# Mutations in a nanobody designed against Pcc1

Target, transcription factor Pcc1 from Brassicaceae (possibly one domain of it): MAATVPAIAPSNHAWDFSCNLDVNFESEEHALIVYTALAVDKELQPDRVKRVMSVSDNKLSVHFEAIEARLLRASFSAFVDVLTLATRTIQDFGQN

Starting nanobody (VHH), numbered sequentially along the chain: EVQLVESGGGTVQPGGSLRLSCEVSGTDFSIIFMGWDRQAPGKQRELVATILSLGGIGYADSVKGRFAISRDKDKNTVYLEMNNLKPEDTAVYYCDVNVLYLRTGDRGDSWGQGTQVTVSS

Folding the sequences together gives this model.
């Protein structure tokens, strides 16, 4: 934090926009594959947006937080793009 | 072209319930996700709830546990059950949909005209 310090927000909650997304897969293996694909995306602006993911059983859970509503929606939409690609990859390998 | 028809808004007292619905119609697209945003006077439009065609469901933290989103595949209609409504839920609620246009491969957003939800004594 050398060049531009985000305002060290006083008591005001800078993370006013947040949501959770839960996605169920056929198996824990599929959830972990998708988790791995999404985990390669590094957050470029960690002082403005954050995304936390976890896998439990067949479920991928994601928590998004942002300082602005537009940033939250952008993060969510980008996540869905990668999710869609990963899901197609599973479908291609799942064609038995 | 995507067409959206919203219904179900109104005025209720705190603690009350409402059900919003949105029927999506048109041709030459597939739905990637759909749901609701809301905008209160003087505030930014914010995500409320979303349902992915893949089956994922998301909620803003401010409404989680009180609101439930669901989809009726037969009518291509999305519903938002809003329970335990609070004055801070007062806003215009917009049905939204993100689609893949089949002829071009482009992604696009479409919104309805909005429906007013007012929570006041």
């Amino acid at each position: 934090m050398a060049a531009t310090v985000p305002a060290i927000a006083p008591s005001n909650h800078a993370w006013d926009f947040s949501c959770n997304l839960d996605v169920n897969f056929e198996s824990e293996e599929h959830a972990l594959i998708v988790y791995t694909a999404l985990a390669v995306d590094k957050e470029l602006q960690p002082d403005r947006v954050k995304r936390v993911m976890s896998v439990s059983d067949n479920k991928l859970s994601v928590h998004f937080e942002a300082i602005e509503a537009r940033l939250l929606r952008a993060s969510f939409s980008a996540f869905v793009d990668v999710l869609t690609l990963a899901t197609r990859t599973i479908q291609d390998f799942g064609q038995n | 072209e995507v067409q959206l028809v919203e219904s179900g808004g109104g005025t209720v007292q705190p603690g009350g319930s409402l059900r919003l619905s949105c029927e999506v119609s048109g041709t030459d697209f597939s739905i990637i996700f759909m749901g609701w945003d809301r905008q209160a006077p003087g505030k930014q439009r914010e995500l409320v709830a979303t349902i992915l065609s893949l089956g994922g469901i998301g909620y803003a933290d401010s409404v989680k546990g009180r609101f439930a989103i669901s989809r009726d595949k037969d009518k291509n209609t999305v519903y938002l059950e809003m329970n335990n409504l609070k004055p801070e839920d007062t806003a215009v609620y917009y049905c939204d949909v993100n689609v893949l246009y089949l002829r071009t491969g482009d992604r696009g957003d479409s919104w309805g005209q909005g429906t007013q939800v007012t929570v006041s004594s």

The target site pairs a strand edge (F17 to V23) with a helical face, where hydrophobic F76, V80 and L83 lie among charged R73, D81 and R88. The nanobody's CDR2 runs along the strand and, with CDR1, covers the hydrophobic patch, while its CDR3 and framework supply salt bridges.

All structures and binding effects here are computed, not measured, and may be mistaken. Mutations are in the nanobody, and each variant is compared with its parent, the best design up to that point.

## Variant 1: G58D, D96T, R107Q

Computed binding falls steeply with G58D, D96T and R107Q, and no reliable pose emerges. In the parent, CDR3 residues D96 and R107 form salt bridges with target R73 and D81, and G58 in CDR2 grazes target N20 and L21. Lost charge pairs or an aspartate buried against the strand could be responsible.

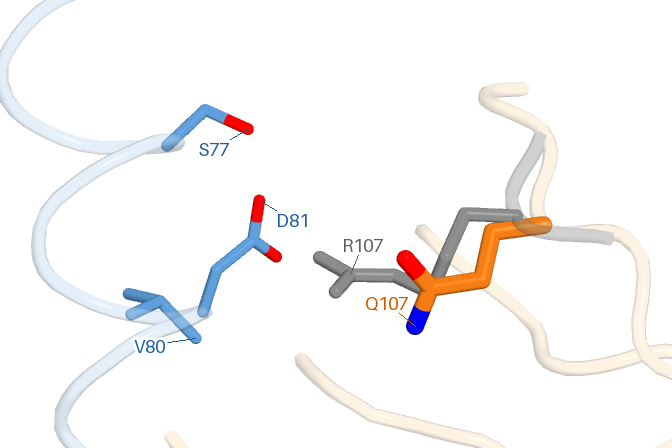
R107Q near target S77, V80 and D81, laid onto the parent's pose, with the old side chain gray, the new one orange and target residues blue. The close-ups each come from a single predicted structure, whose polar contacts are dashed; some don't hold up in repeat predictions, and the text doesn't count them.

## Variant 2: G56L, Y59E, L100G

The combination G56L, Y59E and L100G ranks far worse and cannot be placed with confidence. The parent's G56 skims target L21 to V23, Y59 makes a backbone hydrogen bond with target N20, and L100 brushes target R88. Two of the mutations flank the paired CDR2 strand and may distort it.

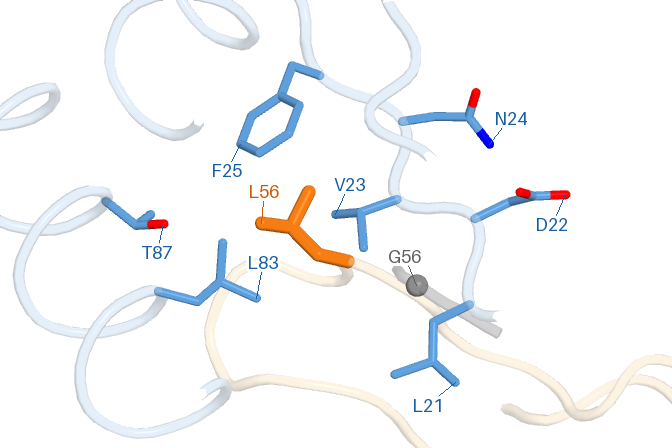
G56L beside target L21 to F25, L83 and T87.

## Variant 3: L54F, G56M, D109E

L54F, G56M and D109E together are predicted to be very harmful, leaving the pose uncertain. L54 had rested on target L83 and T87, and D109 in CDR3 had paired with target R73. Glutamate keeps that charge, so crowding at the CDR2 tip is a plausible cause.

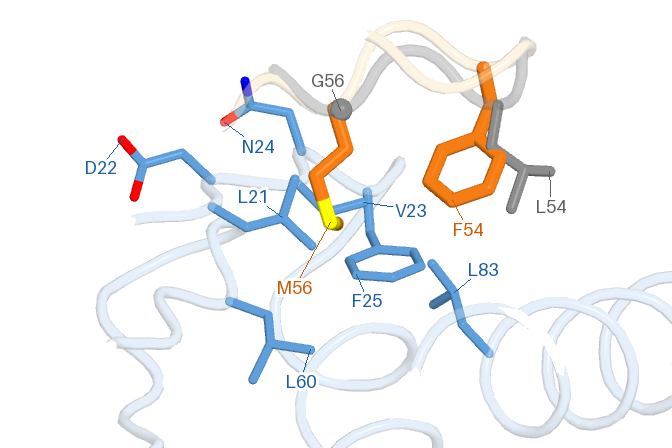
L54F and G56M near target L21 to F25 and L83, laid onto the parent's pose.

## Variant 4: F33V, L54W, G56L

With F33V, L54W and G56L, a much weaker binder is expected, again without a dependable pose. Valine shrinks the CDR1 side chain covering target F76 and V80, while the CDR2 tip gains bulk. Glycine may suit the tight turn at 56, though these combinations cannot establish that.

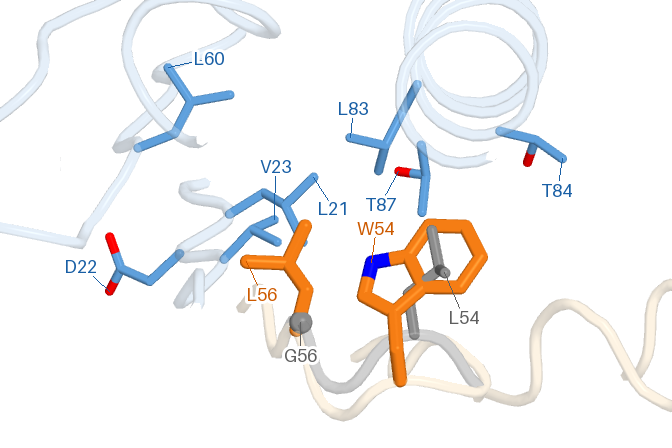
L54W and G56L near target L21 to V23, L83 and T87, laid onto the parent's pose.

## Variant 5: L100Q

L100Q ranks better and becomes the parent. The CDR3 leucine only brushed target R88, and glutamine makes no lasting contact. The contacts do not explain the gain, although a polar residue may suit this peripheral position.

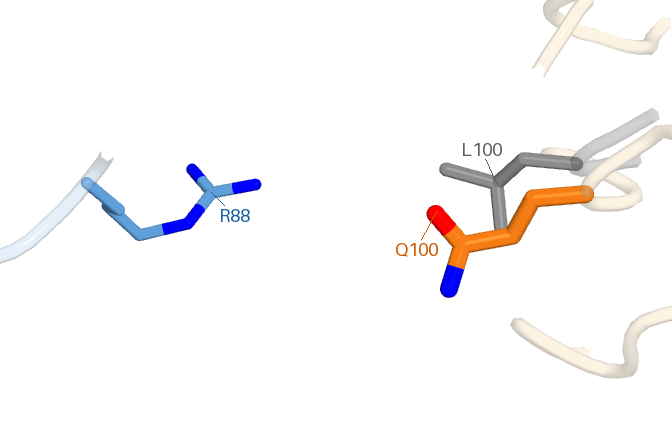
L100Q near target R88.

## Variant 6: L102R, R107K

L102R with R107K is predicted to be harmless but no help, so the parent stays. Position 102 has no stable target contact before or after. K107 keeps the salt bridge to target D81 but drops arginine's hydrogen bond to target S77, and L52 loses contact with target F76, apparently at little cost.

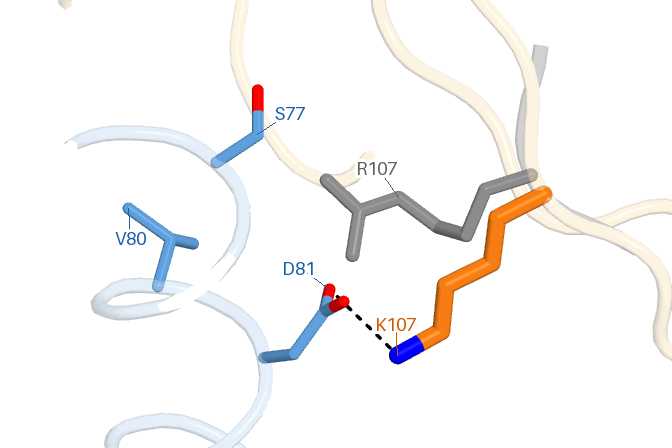
R107K beside target S77, V80 and D81.

## Variant 7: F33Y, G58A

Computed binding goes up with F33Y and G58A, and both are carried forward. F33 lay against target R73, F76 and V80; tyrosine keeps the V80 contact and adds a hydrogen bond to target S77. The A58 methyl meets target L21 and F76, plausibly filling a gap left by glycine. Elsewhere, L47 reaches target R73, while D109 loses its salt bridge and E46 leaves target F17. Either mutation could account for the gain.

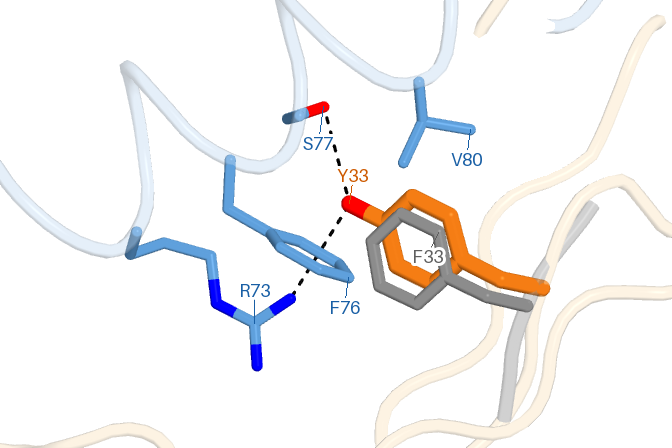
F33Y beside target R73, F76, S77 and V80.

## Variant 8: L54I

L54I ranks level with the parent and is not kept. Leucine here contacts target L83, whereas isoleucine also reaches target T84 and T87. The broader contact brings no clear predicted benefit.

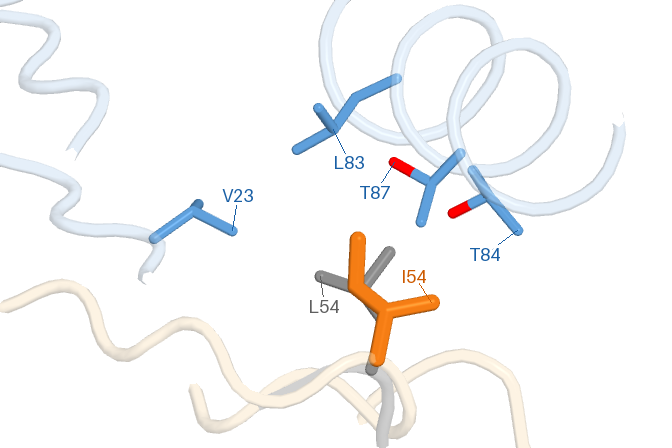
L54I among target V23, L83, T84 and T87.

## Variant 9: I57L, A58V

I57L and A58V make for a far weaker expected binder, with no trustworthy pose. The parent's I57 backbone hydrogen-bonds to target D22, next to where A58 meets target L21 and F76. Valine's branch close to the backbone may fit poorly there, or leucine may support the strand less well than isoleucine.

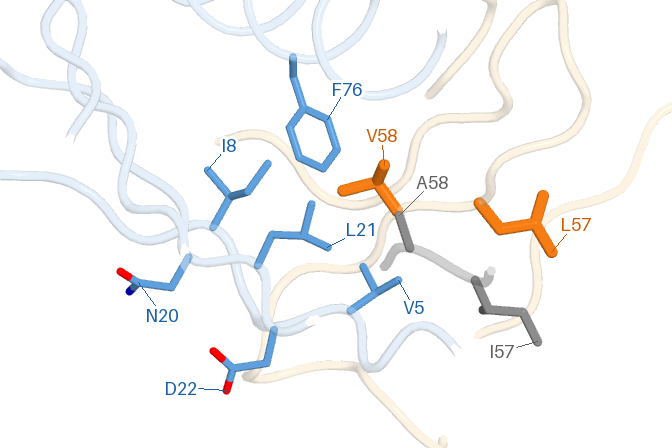
I57L and A58V near target N20, L21, D22 and F76.

## Variant 10: L54V, G56P

The pair L54V and G56P ranks worse. The shorter V54 loses target L83, while P56 settles against target V23. The I57 backbone bond to target D22, the Y33 bond to target S77 and the L52 contact with target L21 all disappear. New framework contacts with target F17 and N20 do not compensate, and proline's rigidity may be disturbing the strand pairing.

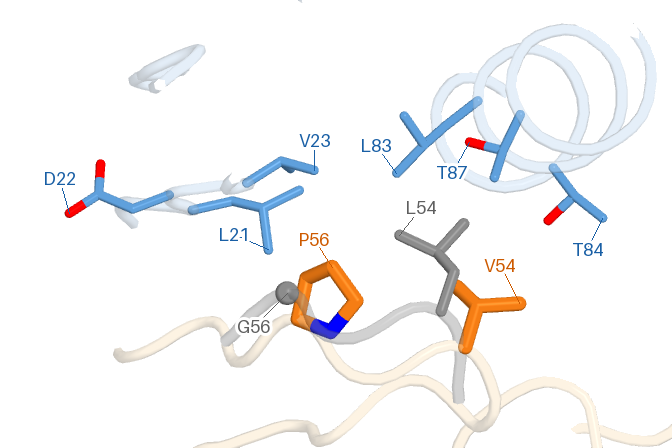
L54V and G56P near target L21 to V23, L83, T84 and T87.

## Variant 11: L52Y, I57V

Computed binding drops sharply with L52Y and I57V, and the pose becomes unreliable. The parent's L52 sits between target L21 and V80, where a larger, hydroxyl-bearing ring may fit poorly. An effect of valine on the pairing with target D22 cannot be excluded.

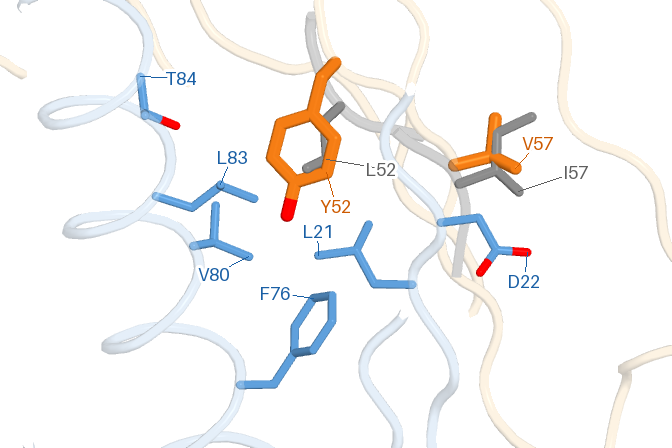
L52Y and I57V near target L21, D22, F76 and V80.

## Variant 12: A58S

A58S alone is predicted to be very harmful. Alanine's contacts with target L21 and F76 vanish, and serine only grazes target F17, S18 and L72, indicating a shifted pose. Because the two side chains are similar in size, the likely problem is a hydroxyl in a hydrophobic spot.

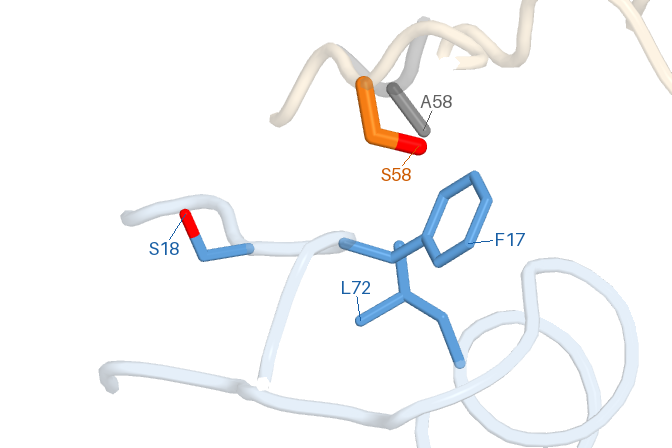
A58S near target F17, S18 and L72, with the parent laid onto the new pose.

## Variant 13: Y33R

Y33R leaves computed binding about unchanged and is set aside. Arginine keeps the hydrogen bond to target S77, but loses target V80 and brings a positive charge close to target R73. An aromatic ring seems dispensable here.

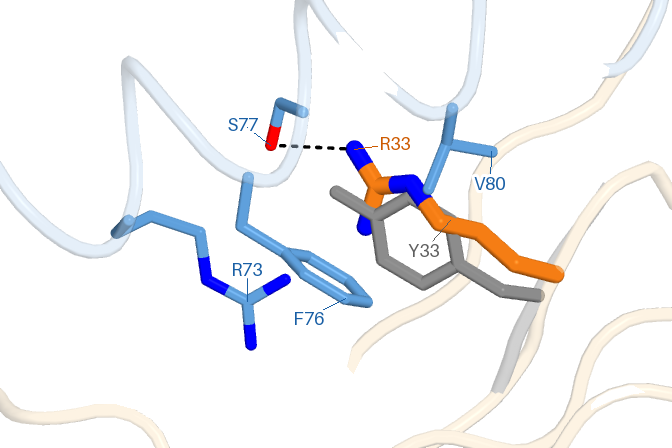
Y33R beside target R73, F76, S77 and V80.

## Variant 14: L54I, D96S, N98R

L54I, D96S and N98R give an expected stronger binder, the new parent. In CDR3, N98 only skimmed target S77, whereas R98 lies against it and forms a salt bridge with target D81. S96 gives up the salt bridge to target R73. I54 again spans target L83, T84 and T87, and S53 gains a hydrogen bond to target R88. Since L54I alone was neutral, the CDR3 mutations probably matter, though their shares are unresolved.

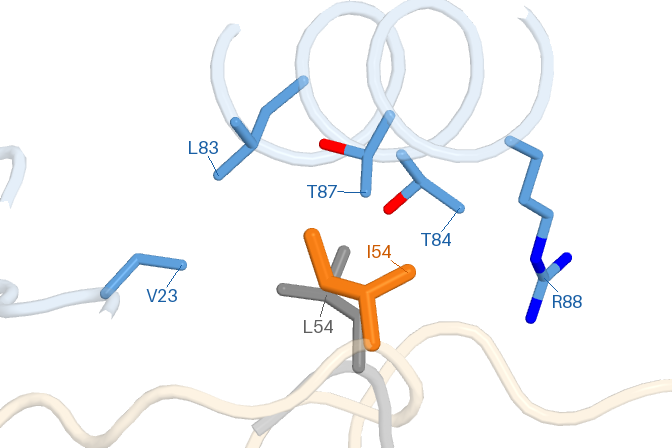
L54I among target V23, L83, T84, T87 and R88.

## Variant 15: Y33L, T50Q, S53D

Y33L, T50Q and S53D rank about the same as the parent, which is retained. L33 covers target F76 and V80 but lacks tyrosine's hydrogen bonds to target R73 and S77. In CDR2, Q50 contacts target F76 as threonine did, and D53 turns the hydrogen bond with target R88 into a salt bridge. Gains and losses may cancel.

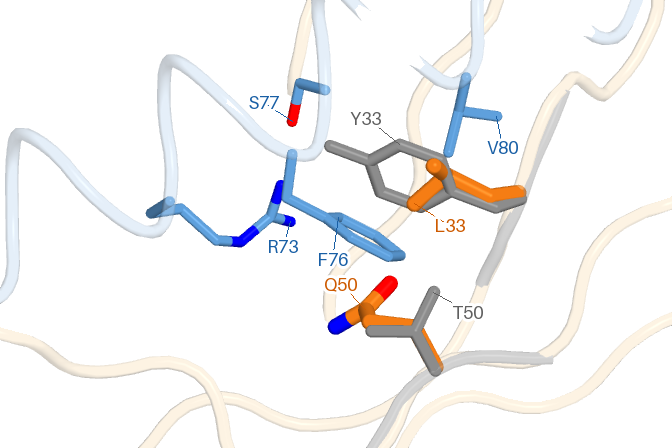
Y33L and T50Q near target R73, F76, S77 and V80.

## Variant 16: L52W, I57V, R98K

Computed binding goes down with L52W, I57V and R98K. V57 preserves the backbone bond to target D22, and K98 the salt bridge to target D81. W52, however, leaves target L21 and V80 for target V23, L83, T84 and T87, and S53 loses its bond to target R88. The ring may be too large for leucine's place, but it is not tested alone.

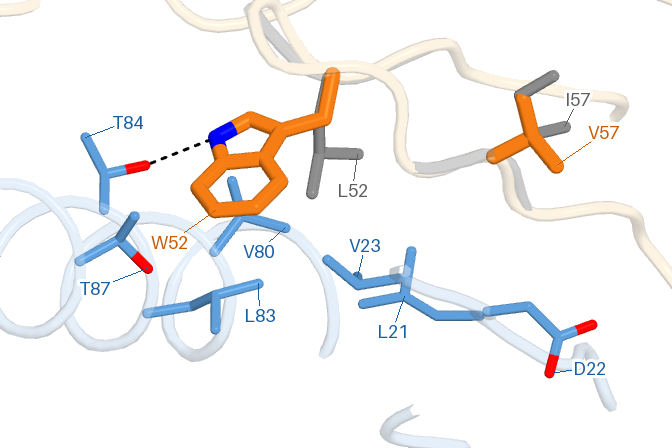
L52W and I57V near target L21 to V23, V80, L83, T84 and T87.

## Variant 17: R107E

R107E is predicted to be harmless, without displacing the parent. Glutamate still touches target D81, but like charges now face each other in place of a salt bridge. That bridge appears dispensable, perhaps because R98 also pairs with target D81.

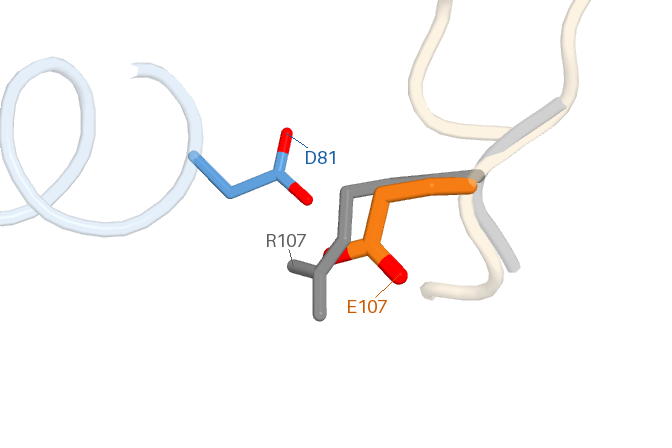
R107E beside target D81.

## Variant 18: A58M

A58M ranks alongside the parent and is not adopted. Methionine keeps alanine's contacts with target L21 and F76 and extends to target C19 and N20, while L47 shifts from target C19 to L72. Position 58 can evidently hold a longer side chain, perhaps because this one is flexible, unbranched and nonpolar.

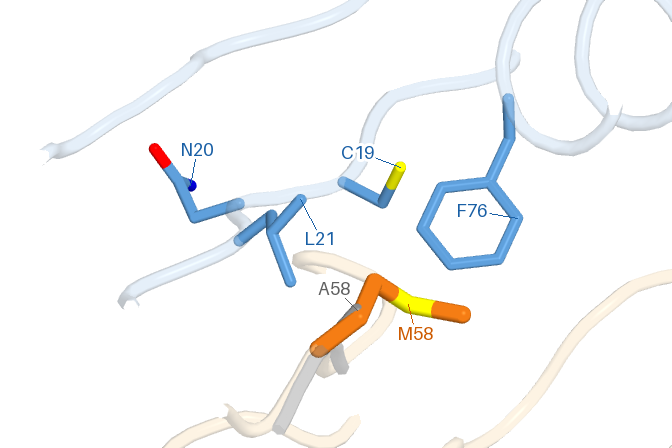
A58M among target C19, N20, L21 and F76.

## The final design

Variant 14 is the best overall, ranking far better than the start with a confidently predicted interface. It carries F33Y, L54I, G58A, D96S, N98R and L100Q.

Final sequence: EVQLVESGGGTVQPGGSLRLSCEVSGTDFSIIYMGWDRQAPGKQRELVATILSIGGIAYADSVKGRFAISRDKDKNTVYLEMNNLKPEDTAVYYCSVRVQYLRTGDRGDSWGQGTQVTVSS

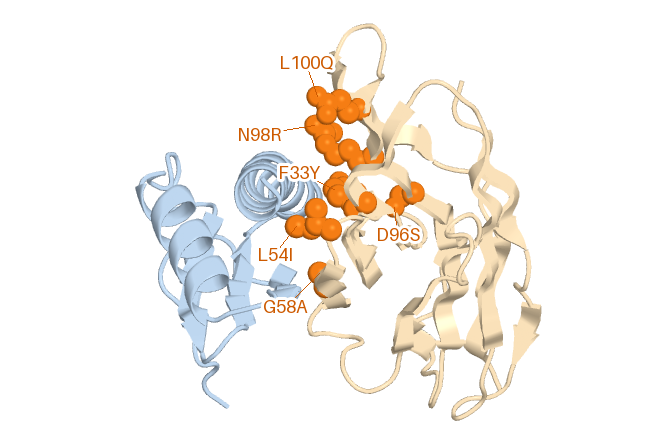
The final complex, with the target pale blue, the nanobody pale orange and side chains that differ from the start as orange spheres.

## What the predictions favor

The modelled interface rests on backbone pairing of nanobody I57, Y59 and D61 with target D22, N20 and S18, beside a hydrophobic patch. Nanobody position 58, facing target L21 and F76, favors a nonpolar, unbranched residue such as alanine or methionine. Leucine suits 52, and leucine or isoleucine suits 54. Position 33 accepts tyrosine, arginine or, alongside other mutations, leucine.

Around this core, the best design pairs nanobody D37 with target R73 and R98 with target D81, and polar glutamine is preferred to leucine at 100. The salt bridges from nanobody 96, 107 and 109 each appear dispensable in some setting.

The clearest thing to avoid is serine at nanobody position 58. Aspartate or valine there, aromatic rings at 52 or 54, and any tested replacement of G56 or I57 also accompany weaker predicted binding, although only ever in combination with other mutations.